# Tuning a minibinder against peptide deformylase

The target is peptide deformylase from Actinomycetes.

Target sequence: MLSAHRAGMRRRAQRRRARDELGRERSCEDAPMAYRDIRIIGDPVLRTQCEWITDIDESVKALVEDLLETVDEDGRAGLAANQIGVGMRAFSWNIDDRIGYILNPRIDELNFEEYQDGEEGCLSVPGLWYPTKRAWYARAVGTDLDGKEVIVEGEELMGRCIQHECDHLEGRLYIDRLDRKNRVMAMKELRAQGL

Starting binder: MDEREIERIREVLRDLIENDNEEELEDLIEDLAESGYSKREMRRAFEEEFRNLASEYYDPDDERVLERIQAAKPIVFIMIVGPI

A model of the two together, with the target as the first chain:
Amino acid sequence: MLSAHRAGMRRRAQRRRARDELGRERSCEDAPMAYRDIRIIGDPVLRTQCEWITDIDESVKALVEDLLETVDEDGRAGLAANQIGVGMRAFSWNIDDRIGYILNPRIDELNFEEYQDGEEGCLSVPGLWYPTKRAWYARAVGTDLDGKEVIVEGEELMGRCIQHECDHLEGRLYIDRLDRKNRVMAMKELRAQGL
Amino acid sequence: MDEREIERIREVLRDLIENDNEEELEDLIEDLAESGYSKREMRRAFEEEFRNLASEYYDPDDERVLERIQAAKPIVFIMIVGPI
């Protein structure tokens, strides 16, 4: 049951890694949707505010396809557009077996009277996990590809994800939010990796 | 979570940190799931035990054990939740 499900998940991840390696320079030729390489801390795109989307054209549709394909892997819960090199305000998520996206997300509700301080990790800050303080609940409003209003909200992991991805779109990484002791340790780990 | 499972988490994490032994981790996570614990409950339990081990191993003159604790976290959390 869980073992069979986990085995299927590992086969999927192995297929995606192999496909990514084989088709990196040829992604459009090998599949209608393509994995994108994840940009790593040090890349300027991760520190630049993303642009608001004012026209939902073919490039925005292609971005959403890339975000959905790239987040569709076991062990990936969220992905902001600048993490795949596109400076537009969009993110995708993959939580509780549901995958979705949102354009132009804007957090309109955040409740810091209830918070969480569990471990947070980021695809763009590989190998680091630190307790990170976030509101327990977050709500973001944006649009879908048809221009219709979308609300993405939740508690705990979903709330953490919304806040994390919206930070990315402002050019911020979760390590910016660590307390002083953990920030010092995180910077040491990054220097040790050459980052 | 039951105290017996917490003690097993601690023992498995200690072995991972001290001996780089990953072999029991997957079985432990599978056993916890079969016992009915959610991924959220497992995540919280591992987070708490990592905090407990960091406090136990604290040495202001030697950060090497804390560095091993940090290196163990991605091994564990990729199996439960993954980065966001």

All structures and changes in binding described here are computed predictions, not measurements.

## 1. R43Y, E47S, I84L

This mutant is predicted to bind more tightly than the starting design. Binder Arg43 forms a salt bridge with target Glu156, whereas Tyr43 lies against Gly118, Glu119 and Leu157 and hydrogen-bonds to Arg160 and the Glu119 backbone. Binder Ser47 keeps its predecessor's bond to that backbone, perhaps with less charge repulsion, and Leu84 adds contact with target Cys161. No substitution can be credited alone; all three enter the reference, the design that later mutants build on and are compared with.

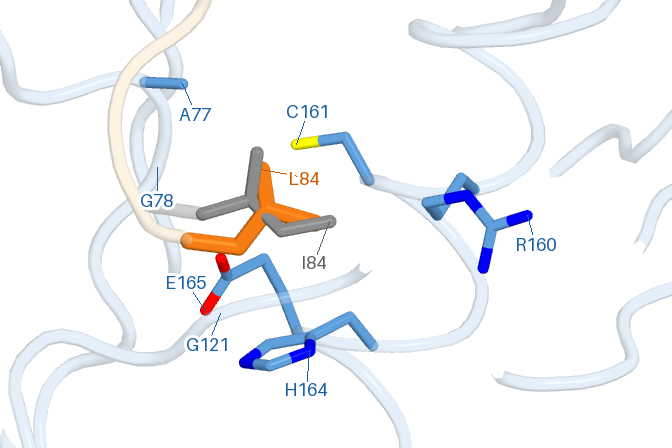
I84L near target Ala77, Cys161 and His164, with the old side chain gray, the new one orange and target residues blue. Here and below, any dashes link polar atoms that lie close in one sampled model; some don't hold up in repeat predictions, and the text doesn't count them.

## 2. Y43I, R51E

The pair is predicted to bind far more weakly, and no reliable pose emerges. Isoleucine cannot supply the hydrogen bonds of the binder's Tyr43 hydroxyl, and Glu51 reverses a charge that pairs with target Asp117. Either could explain the drop, and the reference stands.

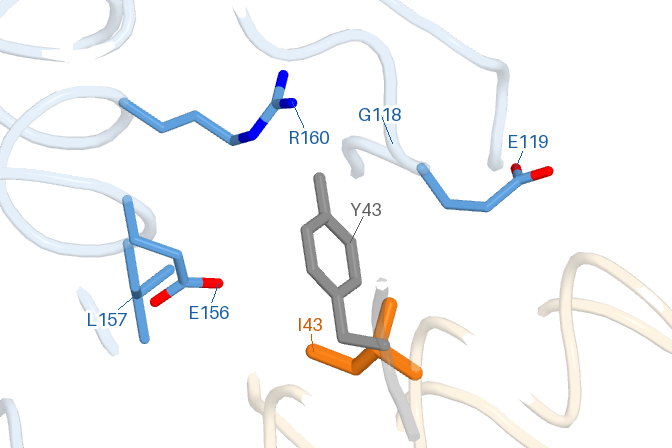
Y43I beside target Glu119, Leu157 and Arg160.

## 3. R44K, L84H

These substitutions are expected to hurt binding badly and are dropped. Binder Lys44 keeps the charge of Arg44 but loses its salt bridge to target Glu156. Binder His84 still touches target Ala77, Cys161 and His164 but no longer Glu120 or Arg160; a polar ring may suit this pocket less than leucine does.

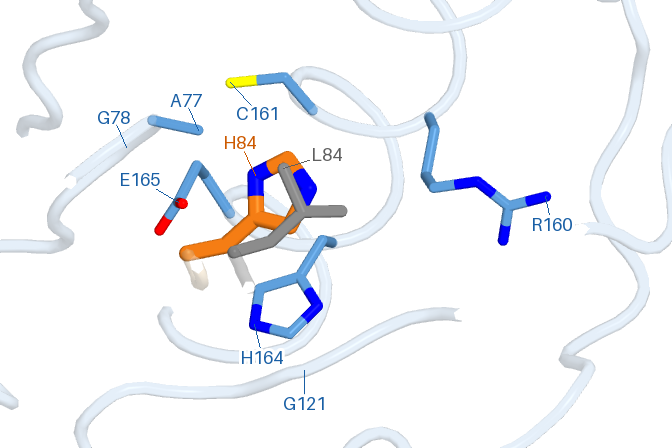
L84H among target Ala77, Arg160, Cys161 and His164.

## 4. R40I, Y43S, P74S

Predicted binding is much worse, so the reference stays. Binder Ile40 cannot keep arginine's salt bridges to target Asp96 and Glu156, and Ser43 holds none of tyrosine's contacts. Binder Ser74 trades proline's packing against target Gly127 and Trp129 for a hydrogen bond to the Gly127 backbone. The binder shifts and its residues 44, 47 and 51 lose bonds too, suggesting that helix 3 has loosened.

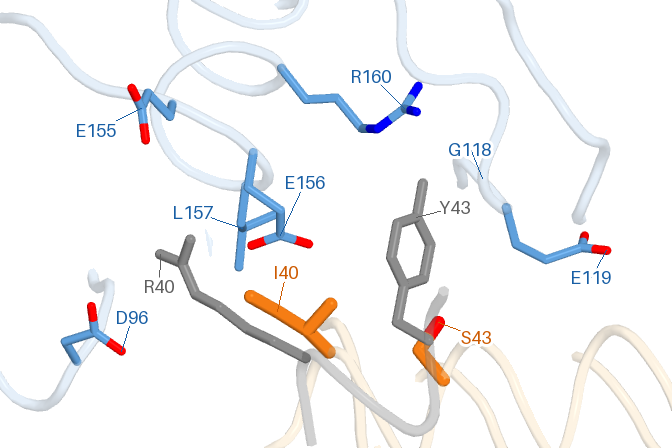
Y43S and R40I with target Asp96, Glu119, Glu156 and Arg160.

## 5. S47R, Y58W, F77H

The combination is predicted to diminish binding sharply and is discarded. In the reference, binder Ser47 bonds to the target's Glu119 backbone, Tyr58 touches target Lys181, and Phe77 rests on target Glu119 and Trp129. The mutant cannot be placed with confidence, so crowding by Arg47 or poorer packing by His77 remains conjecture.

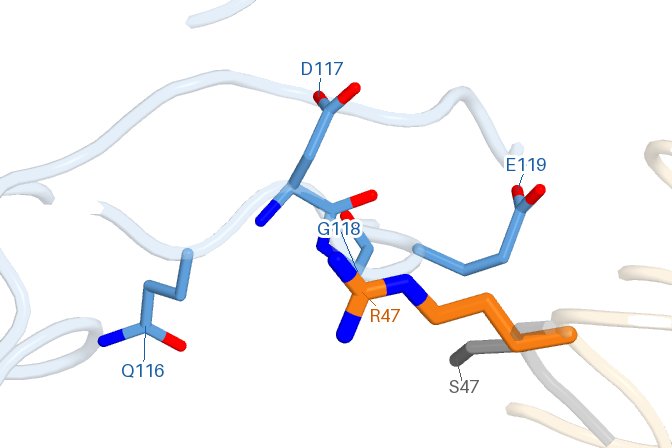
S47R laid onto the reference pose, near target Asp117, Gly118 and Glu119.

## 6. P74K, G82Y, P83R

This mutant is predicted to bind worse and is not kept. Binder Pro83 nestles against target Gly121, Cys122, Leu123 and Trp129; Arg83 instead pairs with target Asp74 in a different pose. Binder Tyr82 reaches target Asp74, Gly75 and Asn94, where glycine made only glancing contacts nearby, and Lys74 loses target Gly127. The new contacts apparently do not repay those surrendered.

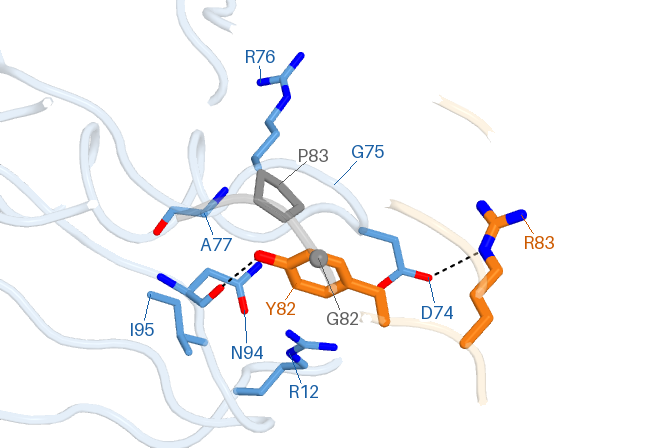
G82Y and P83R near target Asp74, Gly75 and Asn94, with the old binder laid onto the new pose.

## 7. Y58F, F77W

Predicted binding is essentially unchanged, and the reference is retained. Binder residue 58 still touches target Lys181 without its hydroxyl, and Trp77 covers target Glu119 and Trp129 as phenylalanine does. These aromatic exchanges seem tolerated but add no new partners.

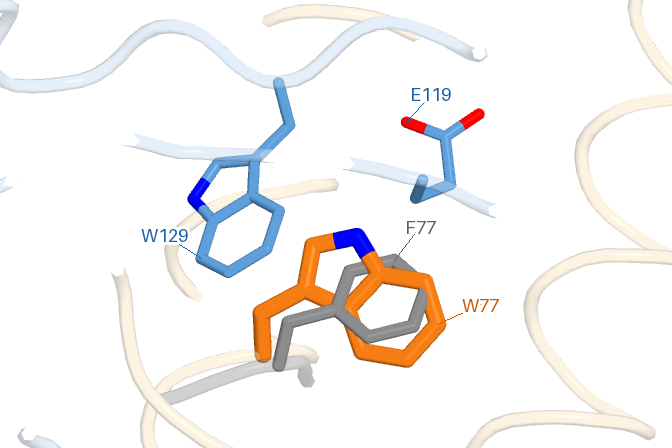
F77W against target Glu119 and Trp129, with the old binder laid onto the new pose.

## 8. R40W, Y43F, F50N

Much weaker binding is predicted, and the mutant is set aside. Binder Trp40 exchanges salt bridges for contact with target Trp136 and Glu156, while Asn50 loses a faint touch on target Glu119. Binder Phe43 lacks tyrosine's hydrogen bonds and retains only target Glu119. This suggests that the hydroxyl matters, although its effect is not isolated.

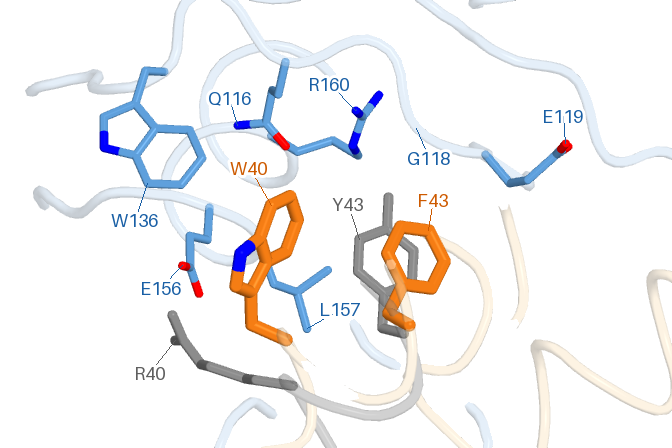
R40W and Y43F with target Glu119, Trp136, Glu156 and Arg160.

## 9. K73S, L84F

Together these are expected to hurt greatly, and neither is kept. No dependable pose is available to explain why. Serine is probably too short to replace binder Lys73, which forms a salt bridge with target Glu119 and lies along Trp129, and a rigid Phe84 may fit poorly in leucine's pocket.

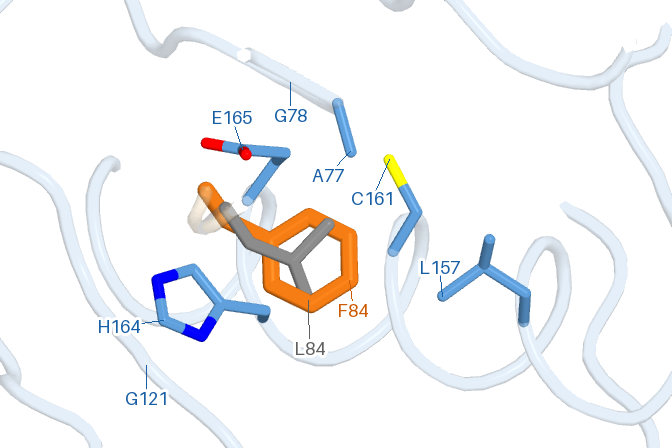
L84F among target Ala77, Cys161 and His164.

## 10. R40Y, P83A

The pair is predicted to boost binding and joins the reference. Binder Tyr40 replaces arginine's salt bridges with a hydrogen bond to target Asp96 and packing against Asp96, Glu156 and Leu157. Binder Ala83 packs less widely than proline, but its backbone bonds to target Gly75 and Gly78 as well as Ala77. Unlike proline, alanine has a backbone NH to donate, which may contribute.

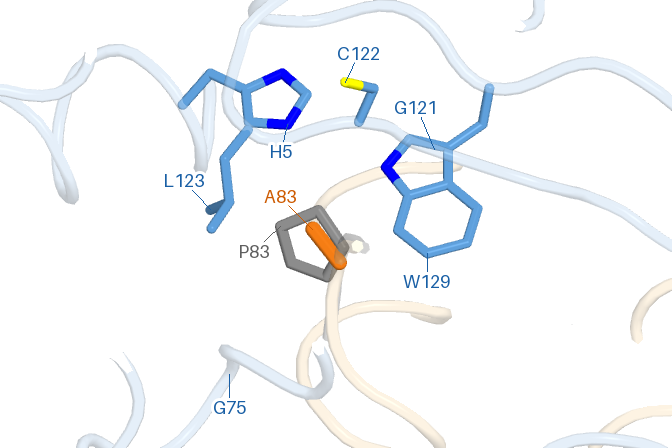
P83A near target Gly75, Cys122, Leu123 and Trp129.

## 11. Q70V, I75M

This mutant is predicted to bind more weakly, leaving the reference in place. Binder Gln70 hydrogen-bonds to the target's Trp129 backbone and contacts Tyr130, Met185 and Glu189, which the shorter, nonpolar Val70 only grazes. New contacts from binder Met75 to target Leu2 and from binder Glu67 to target Lys188 seem not to compensate.

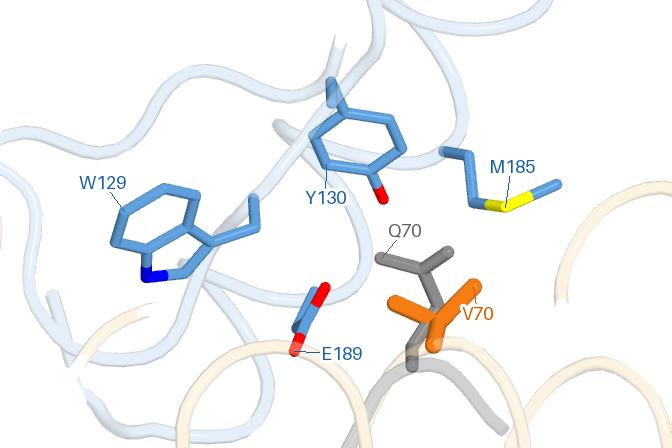
Q70V beside target Trp129, Tyr130, Met185 and Glu189.

## 12. I17M, Q70R, L84M

Little change in binding is predicted, and none is adopted. Binder Arg70 loses glutamine's bond to target Trp129 but gains a salt bridge with Glu189, possibly an even trade. The binder's flexible Met84 occupies leucine's pocket, and residue 17 stays off the interface.

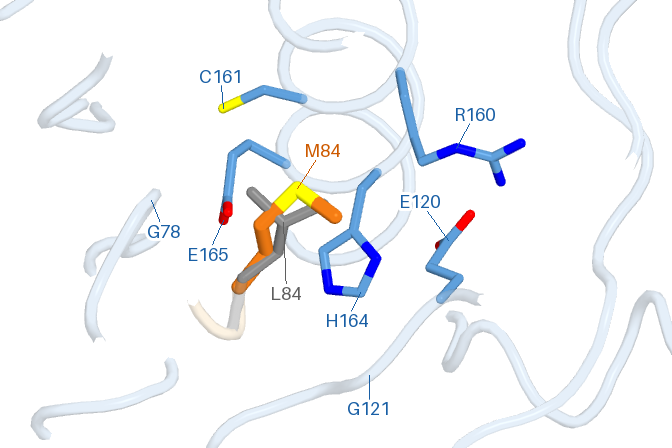
L84M among target Glu120, Arg160, Cys161 and His164.

## 13. A54V, Y57H, Y58E

The mutant is predicted to bind better and becomes the reference. Binder Tyr58 has no steady partner by this stage, whereas Glu58 forms a salt bridge with target Lys181. That is a plausible cause, but binder residues 54 and 57, though out of contact, could act indirectly. Binder Tyr40 also gains a hydrogen bond to target Gln116, and Arg51 re-engages target Asp117.

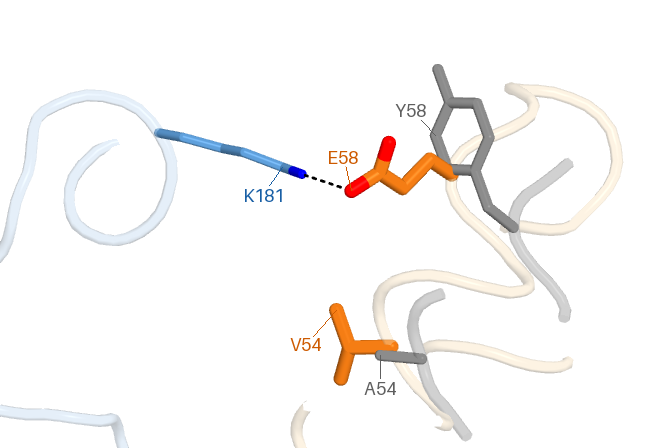
Y58E and A54V, shown with target Lys181.

## 14. E26G, V81R

These substitutions are predicted to diminish binding and are dropped. Like valine, binder Arg81 touches target Trp129 and Leu157, but its new salt bridge to Glu156 brings positive charge close to target Arg160. The pose shifts, and binder Tyr40 and Tyr43 lose target Leu157. Away from the interface, Gly26 might also weaken the binder's helix 2.

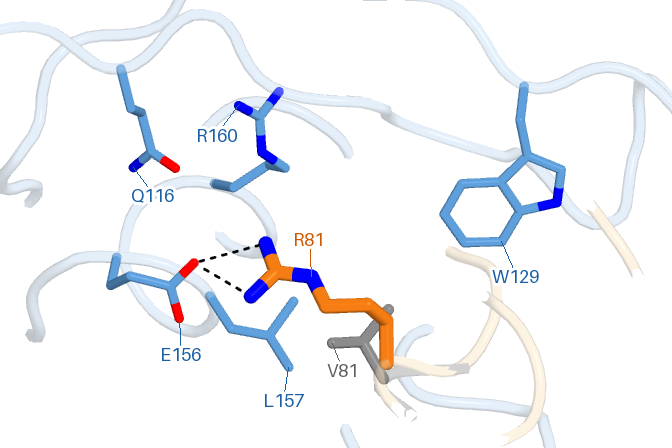
V81R near target Trp129, Glu156, Leu157 and Arg160.

## 15. E63A, I75V

Binding is predicted to stay about the same, so the reference holds. Binder Ala63 gives up a salt bridge to target Lys188, and residue 75 has no lasting contact before or after. The bridge appears dispensable, as solvent-exposed charge pairs often are.

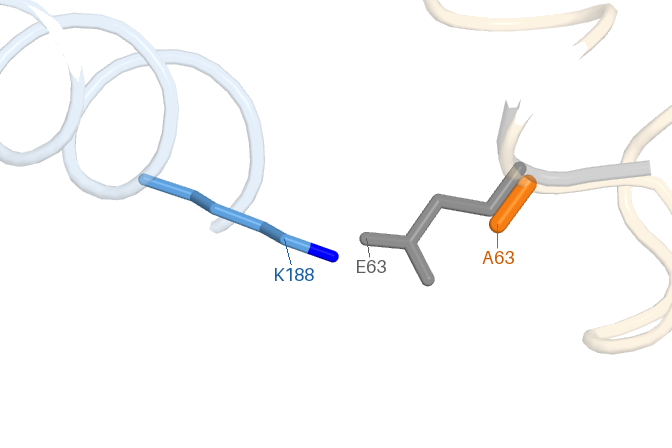
E63A beside target Lys188.

## 16. L16Y, F50Y, A83W

This mutant is predicted to bind far worse and is rejected. Binder Tyr16 stays off the interface, and Tyr50 still just brushes target Glu119. Binder Trp83 keeps alanine's backbone bonds and touches more of the target, yet Tyr40 and Tyr43 lose target Leu157, and Pro74 loses target Gly127. Added bulk may unsettle the fit, though the contacts do not fully explain so large a drop.

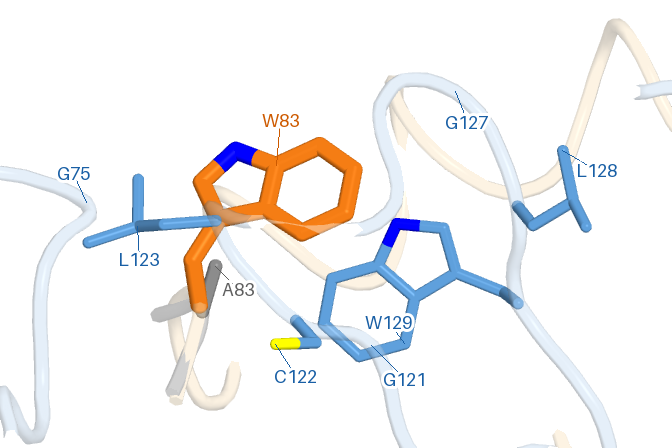
A83W near target Cys122, Leu123, Gly127 and Trp129.

## The resulting design

The best design is mutant 13, which is predicted to bind far more tightly than the start, with a confidently modelled interface. It carries R40Y, R43Y, E47S, A54V, Y57H, Y58E, P83A and I84L.

Final sequence: MDEREIERIREVLRDLIENDNEEELEDLIEDLAESGYSKYEMYRAFSEEFRNLVSEHEDPDDERVLERIQAAKPIVFIMIVGAL

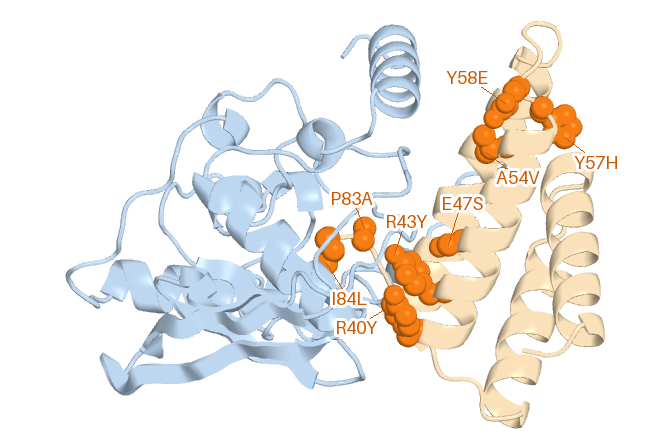
The final complex, with the target pale blue, the binder pale orange and side chains that differ from the start as orange spheres.

## What this target wants

Because substitutions come in groups, preferences at single positions are inferences. On binder helix 3, the predictions favor tyrosines at 40 and 43, which combine packing against target Leu157 with hydrogen bonds. They also favor a small polar Ser47 and a positive Arg51 facing the target's acidic Asp117–Glu119 loop. In the following binder loop, Glu58 complements target Lys181.

Binder helix 4 gathers around target Trp129. Here the predictions favor a long polar residue at 70, lysine at 73, proline at 74, phenylalanine or tryptophan at 77, and a compact hydrophobic residue at 81. At the binder's tail, they favor a small Ala83 that pairs with the target backbone, and leucine or methionine at 84 against target Cys161 and His164.

The predictions disfavor mutants that replace binder Tyr43, shorten residue 70 or 73, put arginine at 47 or 81, add bulk at 82 or 83, or place a ring at 84. Extra contacts seem to offer little when they displace those already holding the binder.